User: What chemical problem does this site on a germin-like protein from lamiids pose for a binder?

Expert: The site is a stretch of strands and adjoining loops, rich in leucine and valine but interrupted by polar groups and an arginine. A binder has to cover the greasy parts without stranding the polar ones. All structures and binding outcomes here are computed, and none has been measured.

User: The candidate is a 76-residue minibinder.

Target: MYGLNTLGVSLVRADFEPKGLIPLHTHPRATELITVLEGTIYAGFLLPAENIFKSRLFSKILKPGDVFVVPQGLVHFQYNVGRTNATILASFNSQNSGFVMIPNIIFASDPPILDDVLAKGFQLNKKVIQQLRKKFA

Starting binder: GLEIELEVRRRGDRVEVEVRLEDDGDEYRAEAEVPPELAAPALALLVALLLRRAGYDPFDFDFRREGDTVRVERRS

Modelled complex:
Amino acid sequence: MYGLNTLGVSLVRADFEPKGLIPLHTHPRATELITVLEGTIYAGFLLPAENIFKSRLFSKILKPGDVFVVPQGLVHFQYNVGRTNATILASFNSQNSGFVMIPNIIFASDPPILDDVLAKGFQLNKKVIQQLRKKFA
Amino acid sequence: GLEIELEVRRRGDRVEVEVRLEDDGDEYRAEAEVPPELAAPALALLVALLLRRAGYDPFDFDFRREGDTVRVERRS
């Protein structure tokens, strides 16, 4: 008896004003293929490096027709570096890719992470941490 | 009307995916070479690109993965 494996796909459009940003985020359950329909997009994802305290950035300036692949689960971003509006299409190898926005899960968790944990982890004073929490509240 | 044909062809360790779209005599074509596990999302992206070039909104269509290919159906 075989169960059905419904490996879906999904398609998303994103529109960016000049300097528009989708900040650092992940899709825990899918790989993403991105193409640019209009404008100029700086996109990149982070890979682990041999030194566990560092990472490697793989990035590209995408023009219309360029394709960029973001492997599943990797932290990545898209940013409009052009002077006009930009549009991307993205496809995922899942109907439910997930969306985890990194600054928000850190600074806007419920309940909040203790200030000491964030301050020590980011090597910042607590005052800066409290300001960041306010921005994401 | 609108007709969409999808093909997946094995090329060693990769696959070549191709979309042909015909809309009232106008023809559009796109292709890509991708790892096999990305065949379906690549086809979805190419279909969406060709739909947009043909003057359609890709988001008026549903995309569903069927193995290494996709099924594309107009919502309305």

Each round modifies the template, meaning the best design so far. I'm thinking about asparagine in place of Leu38, serine in place of Pro41 and phenylalanine in place of Ala44. Worth it?

Expert: Probably not; predicted binding falls sharply, with no reliable pose. The binder's loop residue Leu38 rests on target Thr31 and Leu33. In its helix, Pro41 makes a backbone hydrogen bond to target Ser91, and Ala44 grazes target Val9. Lost nonpolar contact or added bulk could be responsible.

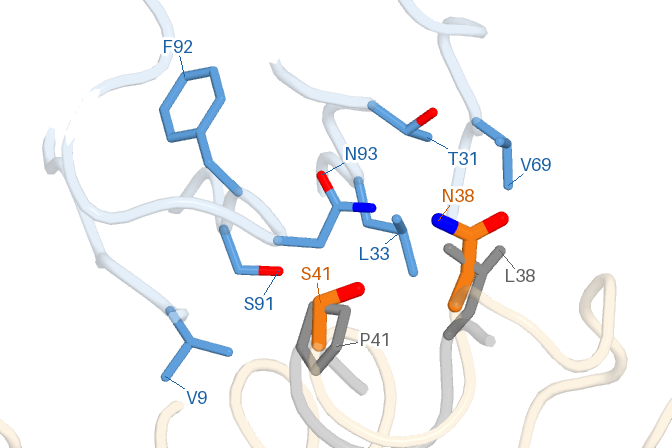
Serine in place of Pro41 and asparagine in place of Leu38 near target Thr31, Leu33 and Ser91, with old side chains gray, new ones orange and target residues blue. The close-ups each come from a single predicted structure, whose polar contacts are dashed; the text goes by what most predictions agree on, which may be fewer bonds.

User: Evaluate isoleucine in place of Leu45 with alanine in place of Phe59.

Expert: It probably underperforms the template badly, and cannot be placed confidently. Helical Leu45 lies against target Leu33, Thr35, Leu89, Ala90 and Ser91, while loop residue Phe59 covers target Leu11, Val12, Arg13 and Leu89. Reshaping one and truncating the other plausibly weakens both patches.

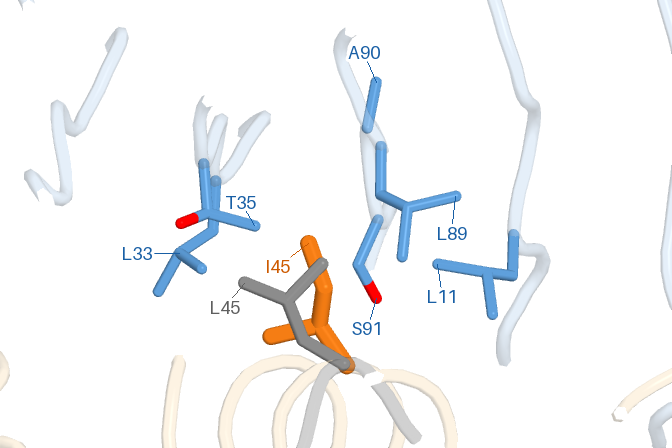
Isoleucine in place of Leu45, with target Leu33, Thr35 and Leu89.

User: Say whether glutamine in place of both Glu37 and Leu49, plus valine in place of Phe63, raises binding.

Expert: It doesn't; predicted binding drops steeply, leaving no dependable pose. Loop residue Glu37 brushes target Asn93, helical Leu49 meets target Thr35, and strand residue Phe63 sits on target Leu11. The latter swaps strip away nonpolar surface, which may matter.

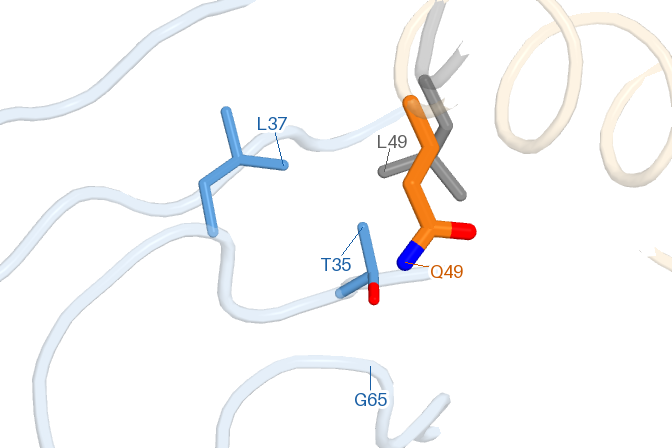
Glutamine in place of Leu49, with target Thr35 and Leu37.

User: Are isoleucine in place of Ala42 and tryptophan in place of Phe63 worth trying?

Expert: Probably not; a large loss is predicted, and the docking becomes uncertain. Helical Ala42 only skims target Leu33, and Phe63 already reaches target Leu11. Either larger side chain might crowd the interface.

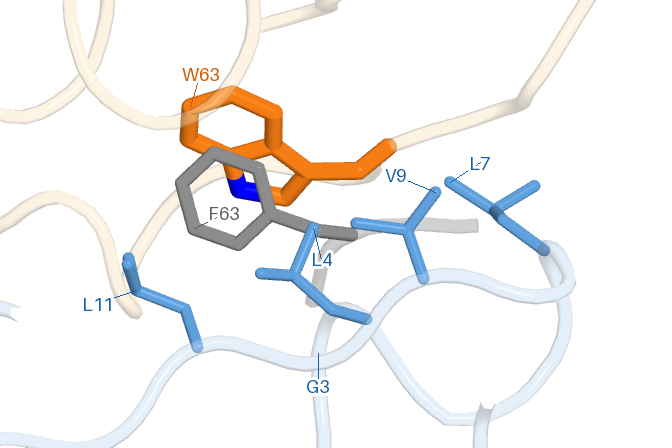
Tryptophan in place of Phe63, with target Leu7, Val9 and Leu11.

User: How does serine in place of Pro41 with valine in place of Leu49 compare?

Expert: It probably outperforms the template by a wide margin, and replaces it. Ser41 keeps proline's backbone hydrogen bond to target Ser91 and its contact with Asn93. Val49 only grazes target Thr35 and Leu89, where leucine pressed on Thr35. Meanwhile, binder Leu38 leaves target Leu33, and binder Arg52 approaches the like-charged target Arg13. These contacts don't explain the gain, though serine evidently need not cause the first round's loss.

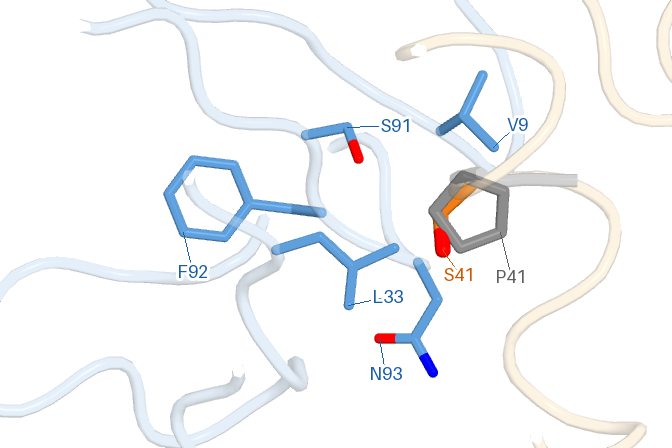
Serine in place of Pro41, with target Ser91, Phe92 and Asn93.

User: Does phenylalanine in place of Ala42 with lysine in place of Arg65 raise binding?

Expert: No, it is predicted to lower it greatly, with no trustworthy pose. Ala42 lies just against target Leu33 and Ser91, and strand residue Arg65 meets target Gly8. Lysine preserves the charge, so the bulky ring is the more obvious suspect.

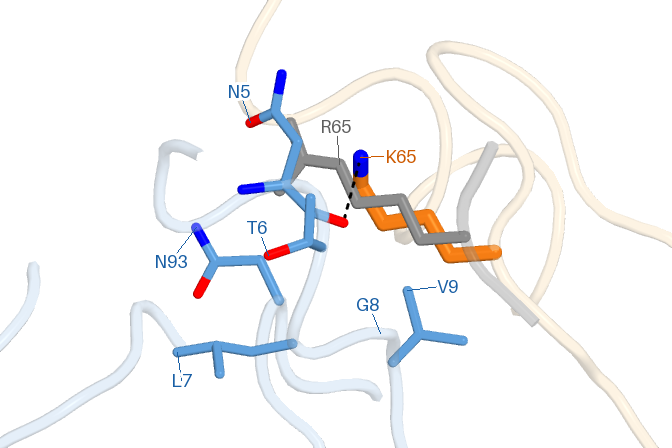
Lysine in place of Arg65, with target Leu7, Gly8 and Val9.

User: I'm considering aspartate in place of Glu37 and tyrosine in place of Phe59. Worth it?

Expert: Probably not; modelled binding collapses and the placement is unclear. Glu37 has only a glancing contact with target Asn93. Tyrosine adds a hydroxyl to the ring covering target Leu11 and Leu89, and burying it without a partner could be costly.

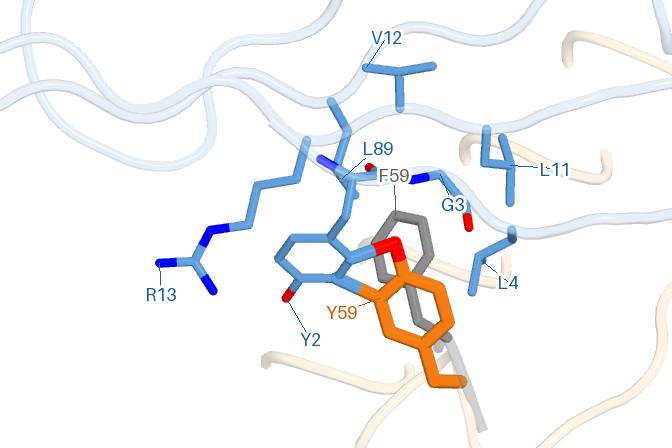
Tyrosine in place of Phe59, with target Leu11, Arg13 and Leu89.

User: Assess phenylalanine in place of Leu45 with serine in place of Phe63.

Expert: It probably trails the template by far, and no clear pose emerges. A rigid ring may not fit leucine's spot among target Leu33, Thr35 and Leu89, while small, polar serine would leave target Leu11 less covered.

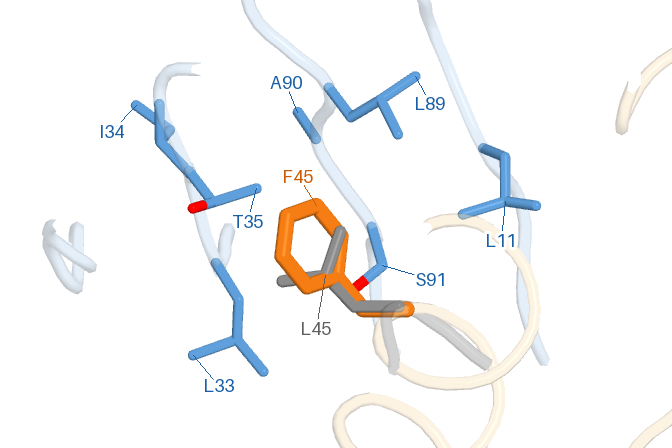
Phenylalanine in place of Leu45, laid onto the template's pose beside target Leu33, Thr35 and Leu89.

User: Say whether glycine in place of Ala40 with tyrosine in place of Phe59 helps.

Expert: It doesn't; predicted binding is much weaker, without a settled pose. Ala40 brushes target Val9, and glycine could loosen the binder's helix. Tyrosine at 59 now accompanies another large loss, which casts suspicion on it without isolating it.

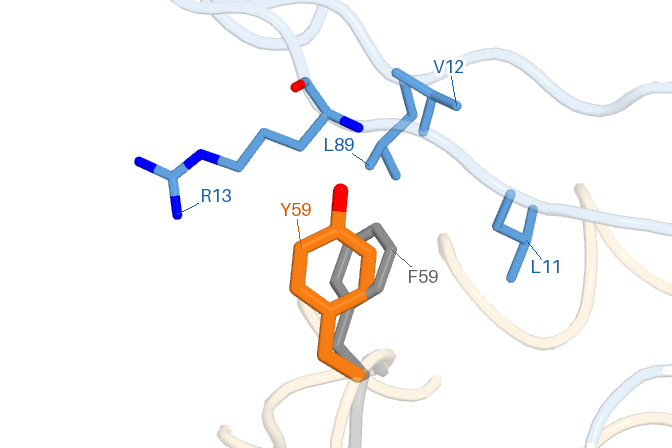
Tyrosine in place of Phe59, laid onto the template's pose beside target Leu11, Val12, Arg13 and Leu89.

User: What about proline in place of Ala42 and tyrosine in place of Arg65?

Expert: Probably not worthwhile; a steep fall is expected, and the complex is poorly defined. Proline could distort the helix near target Leu33 and Ser91, and tyrosine may sit awkwardly where arginine meets target Gly8.

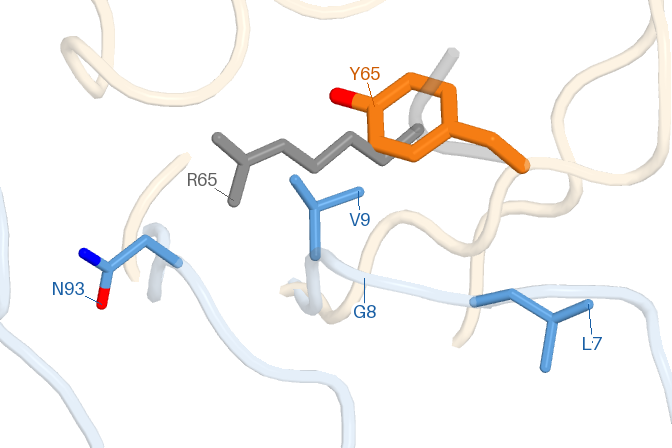
Tyrosine in place of Arg65, laid onto the template's pose beside target Leu7, Gly8 and Val9.

User: Evaluate lysine in place of Leu45, with isoleucine in place of both Ala48 and Arg64.

Expert: It probably falls far short of the template, with no convincing pose. Lysine would bring a charge into the patch around target Leu33 and Leu89. Helical Ala48 already touches target Leu11, so isoleucine may crowd it. Strand residue Arg64 has no steady target contact to lose.

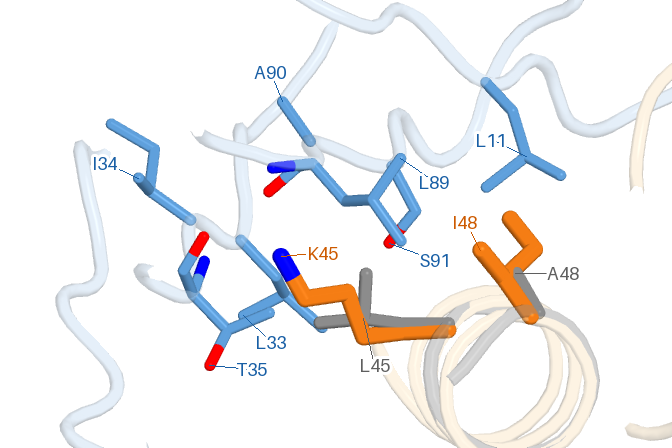
Lysine in place of Leu45 and isoleucine in place of Ala48, laid onto the template's pose beside target Leu11, Leu33 and Leu89.

User: Does alanine in place of both Phe63 and Arg64 raise binding?

Expert: No, predicted binding falls a long way, and the binder shifts. Phe63's contact with target Leu11 gives way to faint contacts from Ala63 to target Thr6 and Val9, while Ala64 skims target Leu7. This suggests that the ring helps seat the binder.

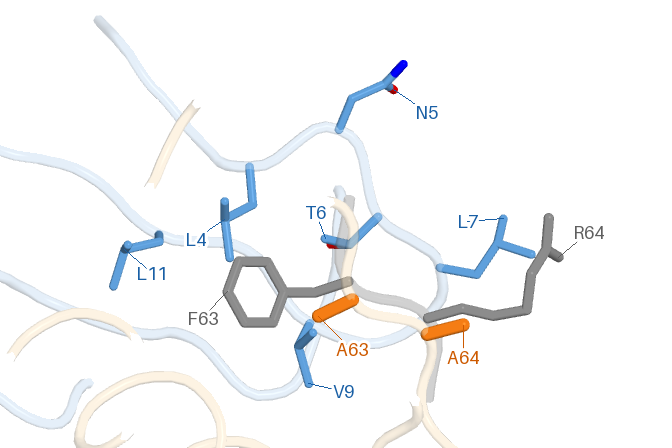
Alanine in place of Phe63 and Arg64, with target Thr6, Leu7, Val9 and Leu11.

User: Would asparagine in place of Phe59 and histidine in place of Arg64 pay off?

Expert: Probably not; the predicted loss is large and the pose unresolved. Arg64 holds no lasting target contact, so the likelier cause is trading Phe59's broad ring on target Leu11 and Leu89 for a short amide.

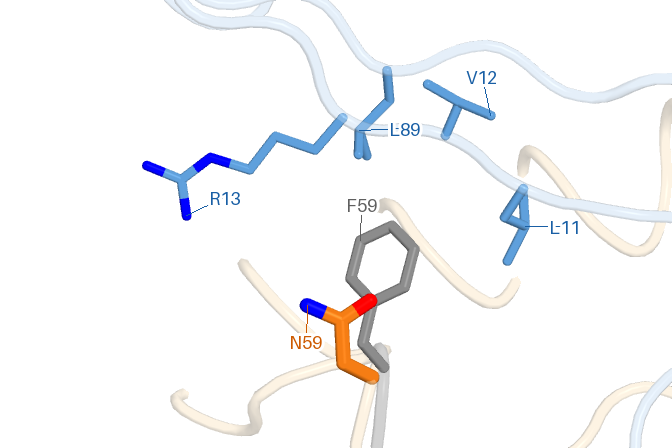
Asparagine in place of Phe59, laid onto the template's pose beside target Leu11, Arg13 and Leu89.

User: Compare phenylalanine in place of Ser41 plus leucine in place of Phe59 with the template.

Expert: It probably does far worse, and lacks a credible pose. A bulky ring could push position 41 away from its backbone hydrogen bond to target Ser91. Leucine keeps 59 nonpolar, but lacks the flat face lying across target Leu11 and Leu89.

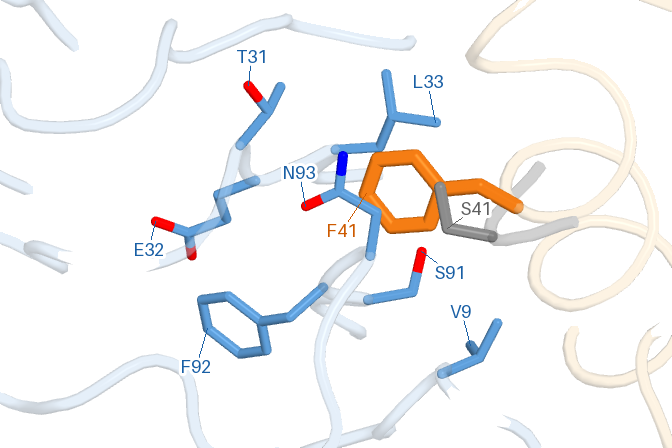
Phenylalanine in place of Ser41, with target Leu33, Ser91 and Asn93.

User: Say whether histidine in place of Leu38, tryptophan in place of Ala44 and isoleucine in place of Ser76 raise binding.

Expert: They don't; computed binding plunges, and the orientation is uncertain. Histidine is more polar than the leucine now against target Thr31 and Asn93, and tryptophan may overfill the space by target Val9 and Leu11. Terminal Ser76 makes no consistent target contact.

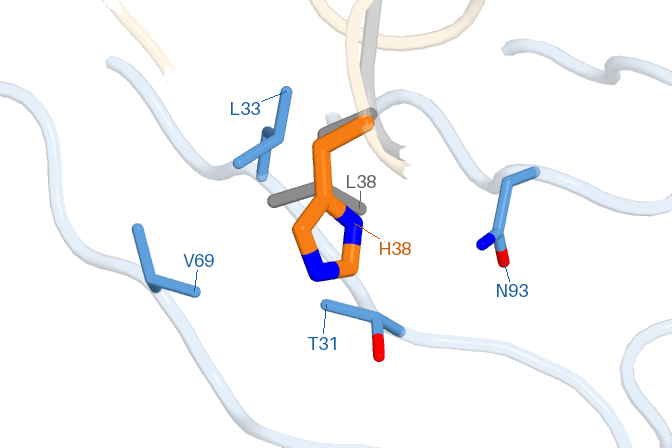
Histidine in place of Leu38, laid onto the template's pose beside target Thr31, Leu33 and Asn93.

User: I'm weighing leucine in place of Ser41, valine in place of Ala42 and phenylalanine in place of Arg64. Worth it?

Expert: Probably not; much weaker binding is predicted, with no firm pose. Arg64 stays largely clear of the target, but the other swaps enlarge the helix beside target Leu33, Ser91 and Asn93, where room may be scarce.

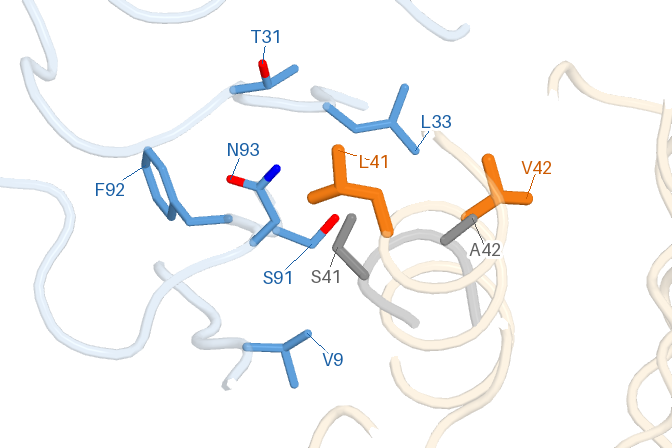
Leucine in place of Ser41 and valine in place of Ala42, with target Leu33, Ser91 and Asn93.

User: Evaluate valine in place of Leu38, isoleucine in place of Val47 and alanine in place of Arg65.

Expert: It probably outperforms the template, and takes over from it. Val38 keeps leucine's contacts with target Thr31 and Asn93 and recovers Leu33, perhaps because its compact, nonpolar shape fits better. Ala65 still meets target Gly8, so that contact needs no long side chain. Helical position 47 has no steady target contact either way, and binder Val70 loses target Val9. No single swap can take the credit.

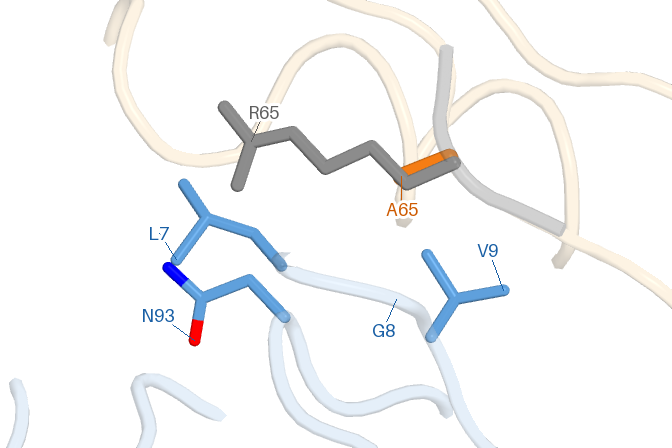
Alanine in place of Arg65, with target Leu7, Gly8 and Val9.

User: Does tryptophan in place of Arg52 with tyrosine in place of Phe63 raise binding?

Expert: It does in the predictions, and both swaps carry forward. In the helix, Trp52 keeps arginine's contact with target Leu37 while removing a positive charge near target Arg13, plausibly relieving repulsion. Tyr63 keeps a phenylalanine-sized ring on target Leu11. Their separate contributions are unknown.

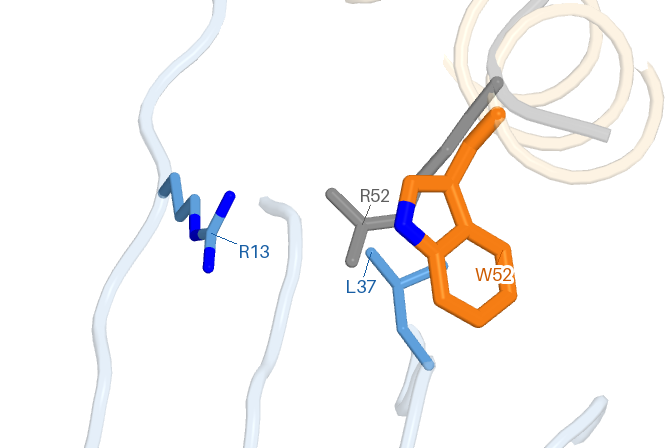
Tryptophan in place of Arg52, with target Arg13 and Leu37.

User: Which design comes out best, and what does this target want?

Expert: That last one, predicted to bind far better than the start through a confidently modelled interface. It carries Val38, Ser41, Ile47, Val49, Trp52, Tyr63 and Ala65.

Final binder: GLEIELEVRRRGDRVEVEVRLEDDGDEYRAEAEVPPEVAASALALLIAVLLWRAGYDPFDFDYRAEGDTVRVERRS

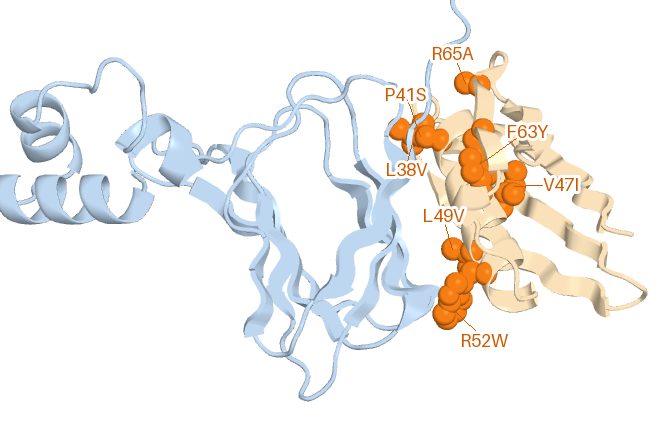
The whole final complex, with the target pale blue, the binder pale orange and side chains that differ from the start as orange spheres.

The predictions favor a nonpolar core on the binder: Leu45 against target Leu33 and Leu89, Phe59 across target Leu11 to Arg13, and phenylalanine or tyrosine at 63 on target Leu11. Around it, they favor compact Val38 by target Thr31, Val49 and uncharged Trp52 on target Leu37, and small residues at 48 and 65. Backbone hydrogen bonds run from binder Glu37 to target Asn93 and from binder Ser41 to target Ser91.

Because every round combines swaps, the cautions are inferences. The predictions argue against replacing Leu45 or Phe59, adding bulk at 41, 42, 44 or 48, putting polar groups at 38 or 49, markedly resizing the ring at 63, and perhaps leaving a positive charge beside target Arg13.